# Designing a Helical Binder for a Ferritin-Like Protein

The target is YciE, a ferritin-like metal-binding protein from Sphingomonadaceae; the stretch used here may be one domain of it. Proteins of this family are built mostly from helices packed side by side. The binder is a 79-residue minibinder that presses two of its own helices, the third and the fourth, against them.

Target sequence: MSKAAYMEWYKAGSHAVRSACEQGVAAASKAEQHFTDSDGKTLAGDGRTMLEQHQKAFVGFLGDIGEQPNDFVDQIMKGIGEGVGLSLEAAEEPEIVDVALVTGEQTGLHYFIAAYGAHGAAAKALGMPAHAETLEQMIEECHALDRRYTEVAEASVNPAAAA

The target's site is mostly helical and rich in small residues. Gly79, Gly83, Ala114, Ala115, Gly117 and Ala118 leave room for a partner's side chains, while Ile76, Ile80, Val84 and Leu86 add greasy surface. Thr103, Thr107, His110 and His143 bring polar groups, and Lys78 and Glu82 bring charge.

Starting binder, the first baseline: MDLDELLRRIEEAESSAEAFRLAREFAGIVNSSPAYGIAALAGLYDKAPEEKRPRVYGLLYRFVSKFVEELEERRRRRQ

Here is the predicted structure of the unmutated complex.
Amino acid sequence: MSKAAYMEWYKAGSHAVRSACEQGVAAASKAEQHFTDSDGKTLAGDGRTMLEQHQKAFVGFLGDIGEQPNDFVDQIMKGIGEGVGLSLEAAEEPEIVDVALVTGEQTGLHYFIAAYGAHGAAAKALGMPAHAETLEQMIEECHALDRRYTEVAEASVNPAAAA
Amino acid sequence: MDLDELLRRIEEAESSAEAFRLAREFAGIVNSSPAYGIAALAGLYDKAPEEKRPRVYGLLYRFVSKFVEELEERRRRRQ
Repeated sequence: MSKAAYMEWYKAGSHAVRSACEQGVAAASKAEQHFTDSDGKTLAGDGRTMLEQHQKAFVGFLGDIGEQPNDFVDQIMKGIGEGVGLSLEAAEEPEIVDVALVTGEQTGLHYFIAAYGAHGAAAKALGMPAHAETLEQMIEECHALDRRYTEVAEASVNPAAAA
Repeated sequence: MDLDELLRRIEEAESSAEAFRLAREFAGIVNSSPAYGIAALAGLYDKAPEEKRPRVYGLLYRFVSKFVEELEERRRRRQ
């Protein structure tokens, strides 16, 4: 892959992941509204705030490479939303809805970890180590929130669904 | 099964459901919903050696995109 082709991939990826963060903010906002479990509500709100900051970081990345946000819609986060929607349609009890919401939020977090990782590797190779450093911090934030979701699931959400 | 064999089998998958199933089985995930399949594929990224991470990300992209296409086709057929 030529460096010019890699830079074009990086530009396209920057637009895609900014869109994914925007979609993630909307999904986290809905999750915050629908959680019955109070710790789940708190985590969804924290996730919304985190993704608002991650979206701003990508607007900054775009600016650094001479781009502006556009109307591109990331298909990966859209697919995650479709999958979560199917799980929510099947959930008939508030406790099962909470399980589906945890699953959906953690699925999105795993996607962000992978997307930020791939983007950061490209940033290093393309001579933008500041972007790579920011993406590494964002990855750690996703890992931390993912661990908190696991703790809440084990402590309250999953036991409530099994009761 | 090791990671290389898993990735080879996922690369050969003809549907999102097949790819998701392979990822879930490798991760020991019992729930068969598409969301768990996507999570299993995305989770492979962290578990993979750095040199294999681009391959894992490509598979994640490919099969989630295929999942979206399959859902859109299903909706068109219902119209």

On the binder's helix 3, Tyr36, Ile38, Ala39, Ala42, Tyr45 and Asp46 face the target. On helix 4, the contacts come from Tyr57, Tyr61, Val64, Phe67 and Leu71, with Glu72 and Arg75 forming salt bridges to the target's Lys78 and Glu82. Each candidate below is compared with the baseline of the moment, which changes only when a candidate improves on it. All of the structures and verdicts are model predictions; nothing here was measured in a laboratory.

## Greasy contacts on helices 3 and 4

The first candidate is Y45L, on helix 3. In the baseline, the binder's Tyr45 lies against the target's Ala114 and Gly117, and its side chain hydrogen-bonds to the backbone of Ala118. The replacement is predicted to be damaging, so the baseline stays. The model does not settle on a reliable placement for Leu45, so its contacts cannot be described. A likely factor is that leucine is greasy but has no hydroxyl, and so cannot make the hydrogen bond.

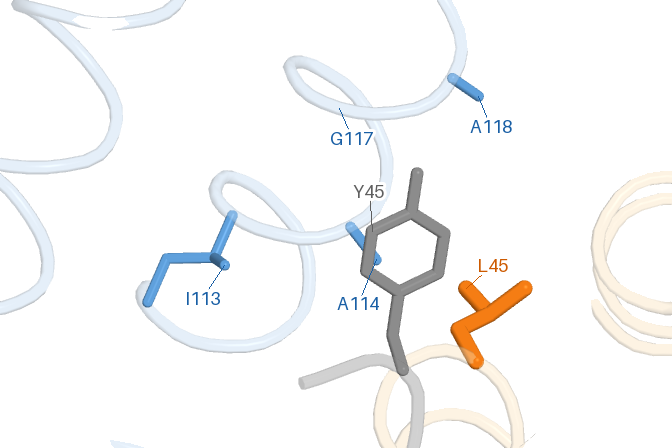
Close-up of Y45L near the target's Ile113, Ala114, Gly117 and Ala118, with the old side chain in gray, the new one in orange and the target's residues in blue. Only one of the repeated predictions is pictured each time, with dashes for its possible hydrogen bonds; the text goes by what most predictions agree on, which may be fewer bonds.

Next comes I38V, also on helix 3. The binder's Ile38 sits against the target's Ile80 and Thr107. This swap, too, is predicted to be damaging, and the baseline is unchanged. Again the modelled position of the new residue is too uncertain to read. Valine is just as greasy but smaller, so it may fill the space less well.

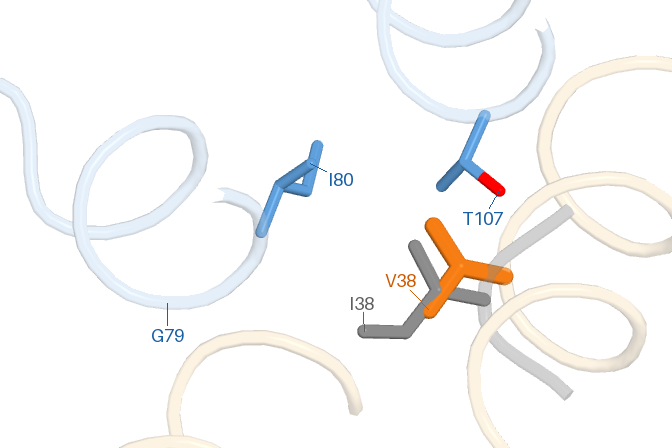
Close-up of I38V with the target's Gly79, Ile80 and Thr107.

F67N moves to helix 4, where the binder's Phe67 covers the target's Gly79 and Gly83. The prediction is damaging, and Phe67 is kept. Asn67 has no dependable modelled pose. Asparagine lacks the broad aromatic ring that lies over those glycines, which probably accounts for the loss.

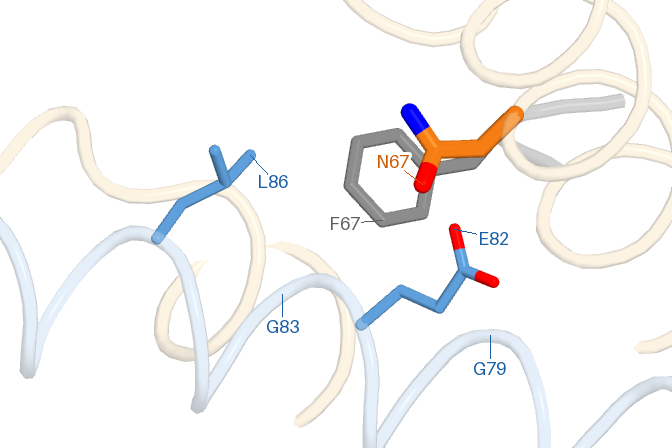
Close-up of F67N with the target's Gly79, Glu82, Gly83 and Leu86.

## The start of helix 4 and the middle of helix 3

R53K changes a helix 4 residue, Arg53, that has no lasting contact with the target. The replacement is predicted to be tolerated, with no real difference from the baseline, which remains as it was. Lys53 makes no steady contact either. Both side chains are long and positively charged, so a neutral result is unsurprising.

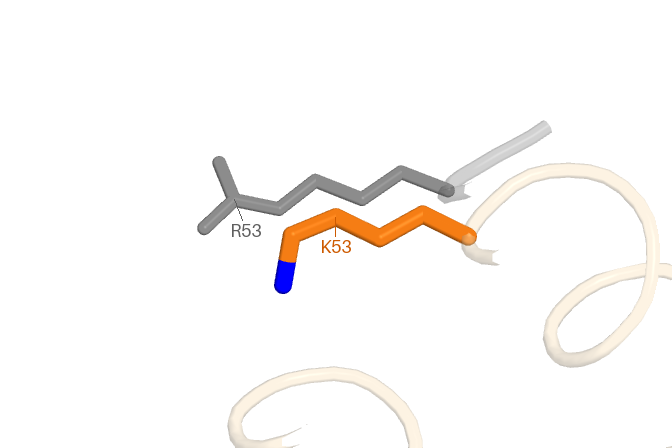
Close-up of R53K, where no target residue is close enough to be drawn.

A39Y replaces a small helix 3 residue with a large aromatic one. The binder's Ala39 touches only the target's Thr107. This candidate is predicted to be advantageous, and it becomes the new baseline. Tyr39 keeps Thr107 and adds Gln106 and His110, while Tyr45 elsewhere loses its contact with Gly117. The larger ring plausibly gains more surface than that loss costs.

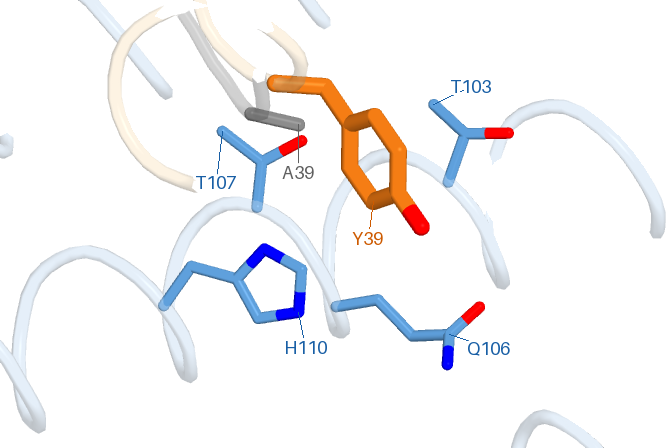
Close-up of A39Y with the target's Thr103, Gln106, Thr107 and His110.

## Tyr57, Ala35 and Asp46

Y57V is on helix 4, where the binder's Tyr57 rests on a run of small target residues: Ala114, Ala115 and Ala118. The change is predicted to be damaging, so Tyr57 stays. Val57 still meets Ala114 and Ala118 but loses Ala115. Farther along, Phe67 loses Glu82 and Val68 loses Lys78, though Tyr61 picks up Tyr111. Valine has no ring to spread over the alanines, which may be the root of it.

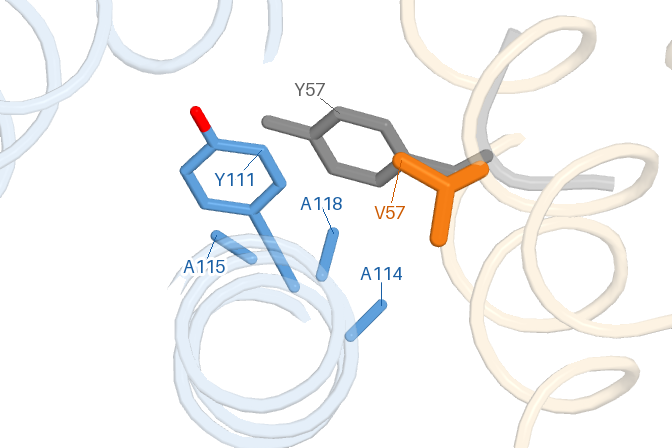
Close-up of Y57V with the target's Tyr111, Ala114, Ala115 and Ala118.

A35W is at the start of helix 3. The binder's Ala35 packs against the target's Gly83, next to a surface that also includes Thr103 and Thr107. The replacement is predicted to be severely damaging, and Ala35 is retained. No trustworthy placement emerges for Trp35. Its double ring is the largest side chain available, and it may simply be too big for this spot.

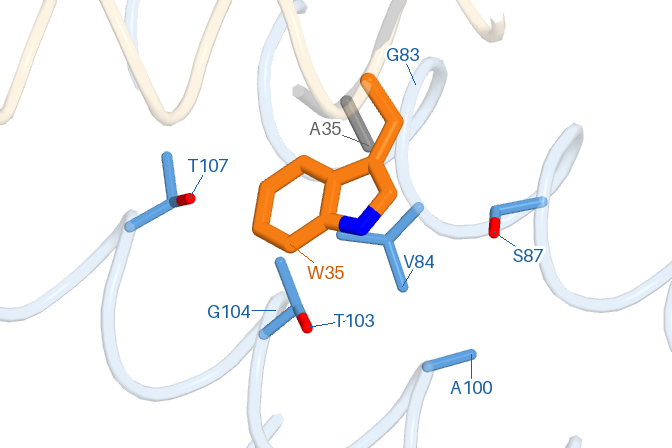
Close-up of A35W with the target's Gly83, Val84, Ser87, Ala100, Thr103, Gly104 and Thr107.

D46E lengthens an acidic side chain on helix 3. The binder's Asp46 hydrogen-bonds to the target's His143. The longer acid is predicted to be advantageous, and the baseline now carries Glu46 as well as Tyr39. Glu46 keeps the hydrogen bond to His143 and also packs against Ile113, while Tyr45 regains Gly117. The extra length probably lets the side chain cover more of the target while keeping its charge.

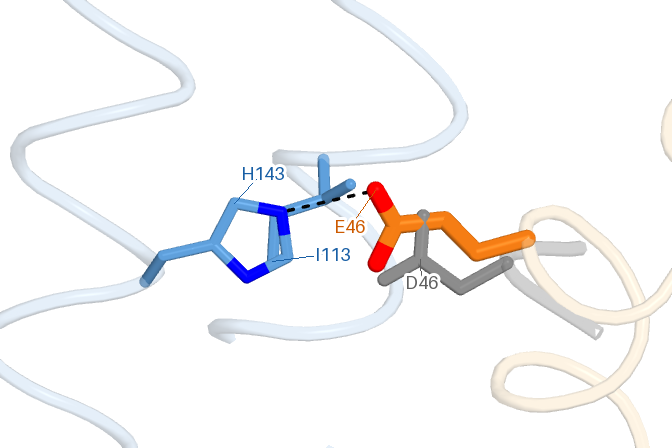
Close-up of D46E with the target's Ile113 and His143.

## Tyr57 again, and the start of helix 3

Y57Q returns to the residue above Ala114, Ala115 and Ala118, this time with a polar side chain. It is predicted to be severely damaging, and the baseline holds. The model gives no firm position for Gln57. Glutamine offers neither a ring nor a greasy surface to a patch made of alanines, a likely reason for the drop.

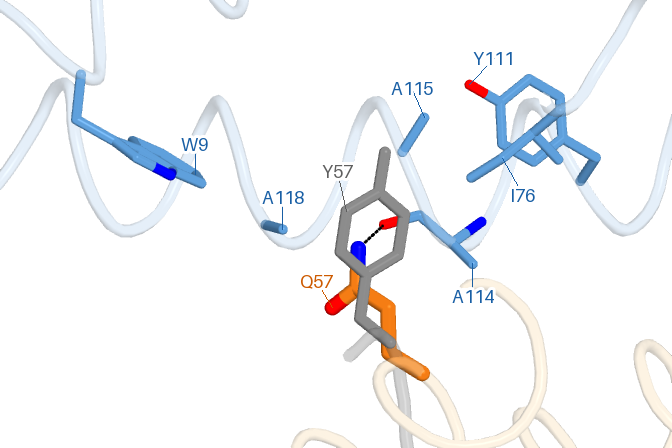
Close-up of Y57Q with the target's Trp9, Ile76, Tyr111, Ala114, Ala115 and Ala118.

A35L revisits the start of helix 3, where the binder's Ala35 now packs against the target's Gly83 and Val84. The outcome is predicted to be strongly advantageous, and Leu35 joins the baseline. It keeps both contacts and adds Thr103, Gly104 and Thr107. Leucine appears to be large enough to fill space that alanine leaves open, without the bulk of tryptophan.

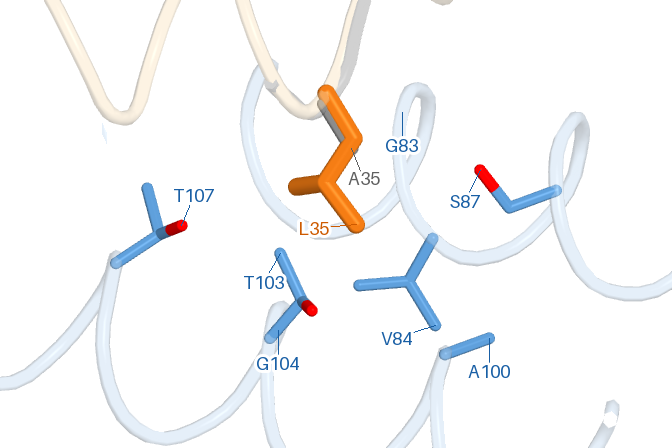
Close-up of A35L with the target's Gly83, Val84, Ser87, Ala100, Thr103, Gly104 and Thr107.

## Around Phe67, Tyr57 and the loop before helix 3

F67L tests a greasy, non-aromatic residue on helix 4. In this baseline the binder's Phe67 touches the target's Gly79, Glu82, Gly83 and Leu86. The swap is predicted to be severely damaging, and Phe67 remains. Leu67 keeps only a faint contact with Gly79, although the binder's Pro34 gains one with Leu86. Since leucine is also greasy, the breadth of the aromatic ring seems to be what is missed.

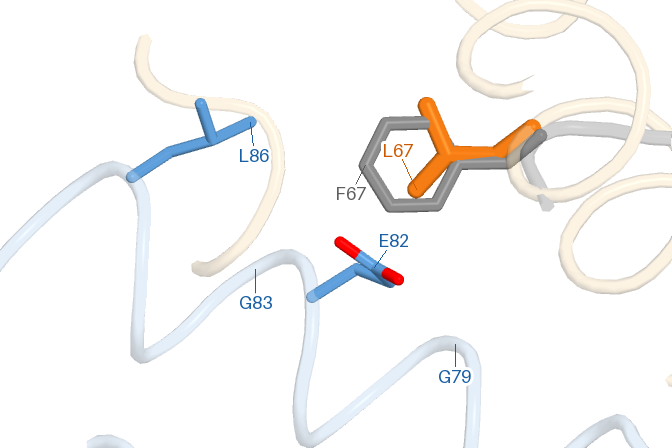
Close-up of F67L with the target's Gly79, Glu82, Gly83 and Leu86.

Y57W keeps an aromatic residue over the target's Ala114, Ala115 and Ala118 but makes it larger. It is predicted to be severely damaging, and the baseline is unaltered. Trp57 still meets Ala114 and Ala115, but trades Ala118 for Tyr111. The contact count hardly explains so large a drop; the bulkier ring may fit poorly in ways the contacts do not show.

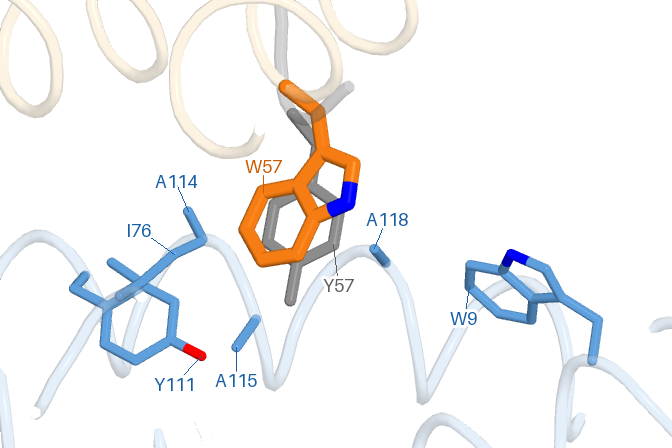
Close-up of Y57W with the target's Trp9, Ile76, Tyr111, Ala114, Ala115 and Ala118.

S32P falls in the loop before helix 3, where the binder's Ser32 has no steady target contact. The replacement is predicted to be tolerated, about level with the baseline, which is kept. Pro32 makes no steady contact either, so the interface has little to register at this position.

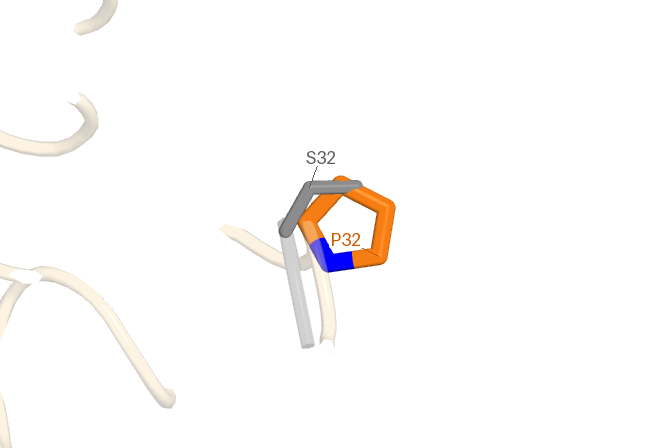
Close-up of S32P, where no target residue is close enough to be drawn.

Y57F removes only the hydroxyl from the ring that packs on the target's Ala114, Ala115 and Ala118. It is predicted to be tolerated, with no clear gain or loss, and Tyr57 stays in the baseline. Phe57 keeps all three contacts, and Tyr39 gains Thr103. The ring, rather than the hydroxyl, appears to do the work here.

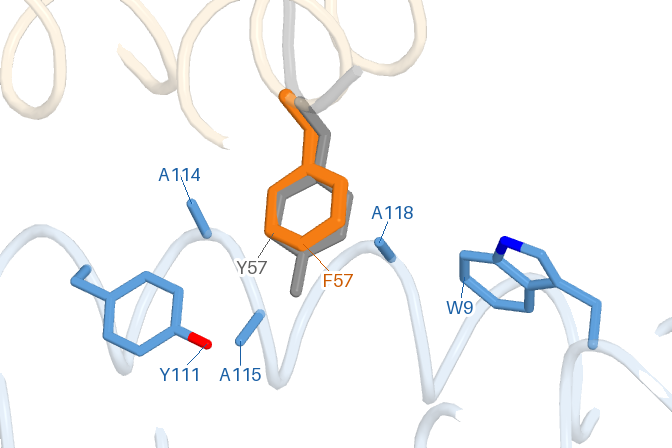
Close-up of Y57F with the target's Trp9, Tyr111, Ala114, Ala115 and Ala118.

## Helix 4's outer face, Tyr45 and Val64

R62K swaps one positive charge for another on helix 4. The binder's Arg62 has no steady contact with the target. The candidate is predicted to be tolerated, matching the baseline, which does not change. Lys62 also stays clear of the target, in keeping with the neutral result.

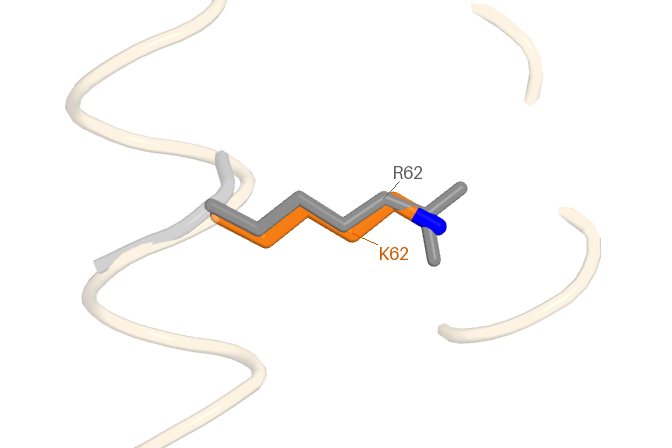
Close-up of R62K, where no target residue is close enough to be drawn.

Y45Q brings a polar side chain to the place where the binder's Tyr45 packs on the target's Ala114 and Gly117 and bonds to the backbone of Ala118. It is predicted to be damaging, and Tyr45 is kept. Gln45 holds on to Ala114 alone. Nearby, Leu35 loses Thr107, Tyr39 swaps Gln106 for Thr103, and Ala42 loses His110. Glutamine can form hydrogen bonds but has no ring, so lost packing is a plausible cause.

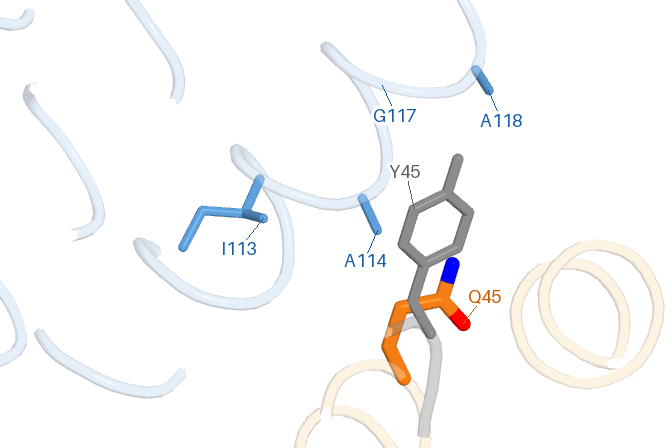
Close-up of Y45Q with the target's Ile113, Ala114, Gly117 and Ala118.

V64N puts a polar residue in a greasy part of helix 4, where the binder's Val64 packs on the target's Ile76 and Gly79. The change is predicted to be damaging, and Val64 remains. Asn64 keeps Ile76 but loses Gly79. Two contacts appear elsewhere, a hydrogen bond from Ser33 to the target's Ser87 and packing of Leu60 on Ile76, yet they do not make up the difference. A polar side chain probably suits the greasy Ile76 poorly.

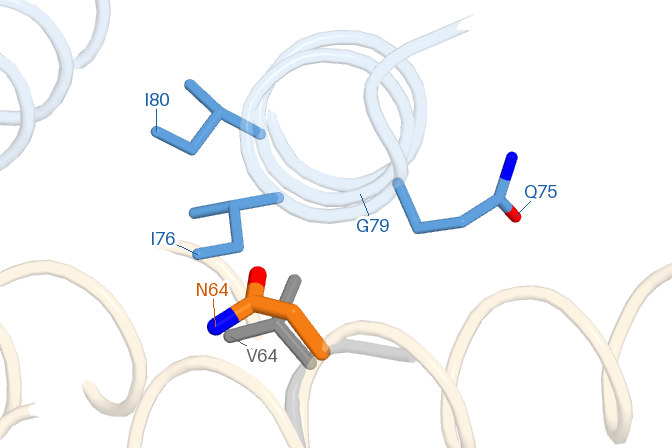
Close-up of V64N with the target's Gln75, Ile76, Gly79 and Ile80.

## The finished interface

The best design carries A35L + A39Y + D46E, and together these are predicted to be strongly advantageous over the starting binder.

Final binder: MDLDELLRRIEEAESSAEAFRLAREFAGIVNSSPLYGIYALAGLYEKAPEEKRPRVYGLLYRFVSKFVEELEERRRRRQ

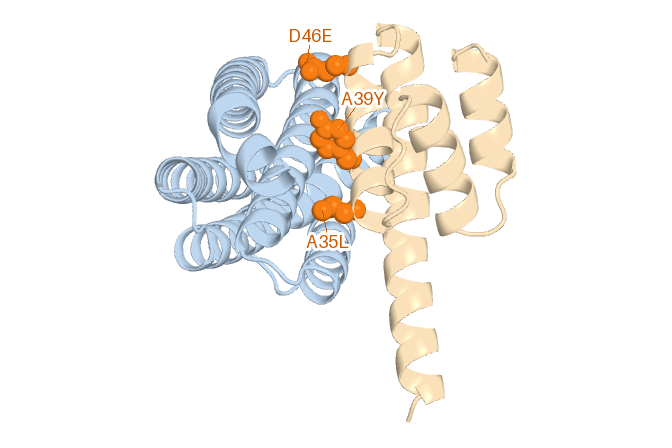
The whole final complex, with the target in pale blue, the binder in pale orange and the side chains that differ from the start shown as orange spheres.

## What this target wants from a binder

The predictions favor a binder that fills the target's small-residue surface with side chains of the right size. At the start of helix 3, position 35 favors a mid-sized greasy residue: leucine reaches from Gly83 to Thr107, alanine leaves space unused, and tryptophan appears too large. Position 39 favors tyrosine over alanine, and position 38 favors isoleucine over valine.

Aromatic residues matter at three positions. Position 57 needs a single ring over Ala114, Ala115 and Ala118. Tyrosine and phenylalanine do equally well, while valine, glutamine and tryptophan all do worse. Position 67 favors phenylalanine over both leucine and asparagine. Position 45 favors tyrosine, which combines packing with a hydrogen bond to Ala118's backbone; neither leucine nor glutamine replaces it, though the predictions do not separate the two contributions.

At the edge, position 46 favors an acid that meets His143, with glutamate preferred to aspartate. Position 64 favors valine over asparagine beside Ile76. The salt bridges from Glu72 to Lys78 and from Arg75 to Glu82 are present in the final model but were never varied, so their value is untested. Positions 32, 53 and 62, away from the target, accepted the single change tried at each.

What to avoid, by these predictions, is a polar side chain at positions 45, 57, 64 or 67, a smaller one at 38, and tryptophan at 35 or 57.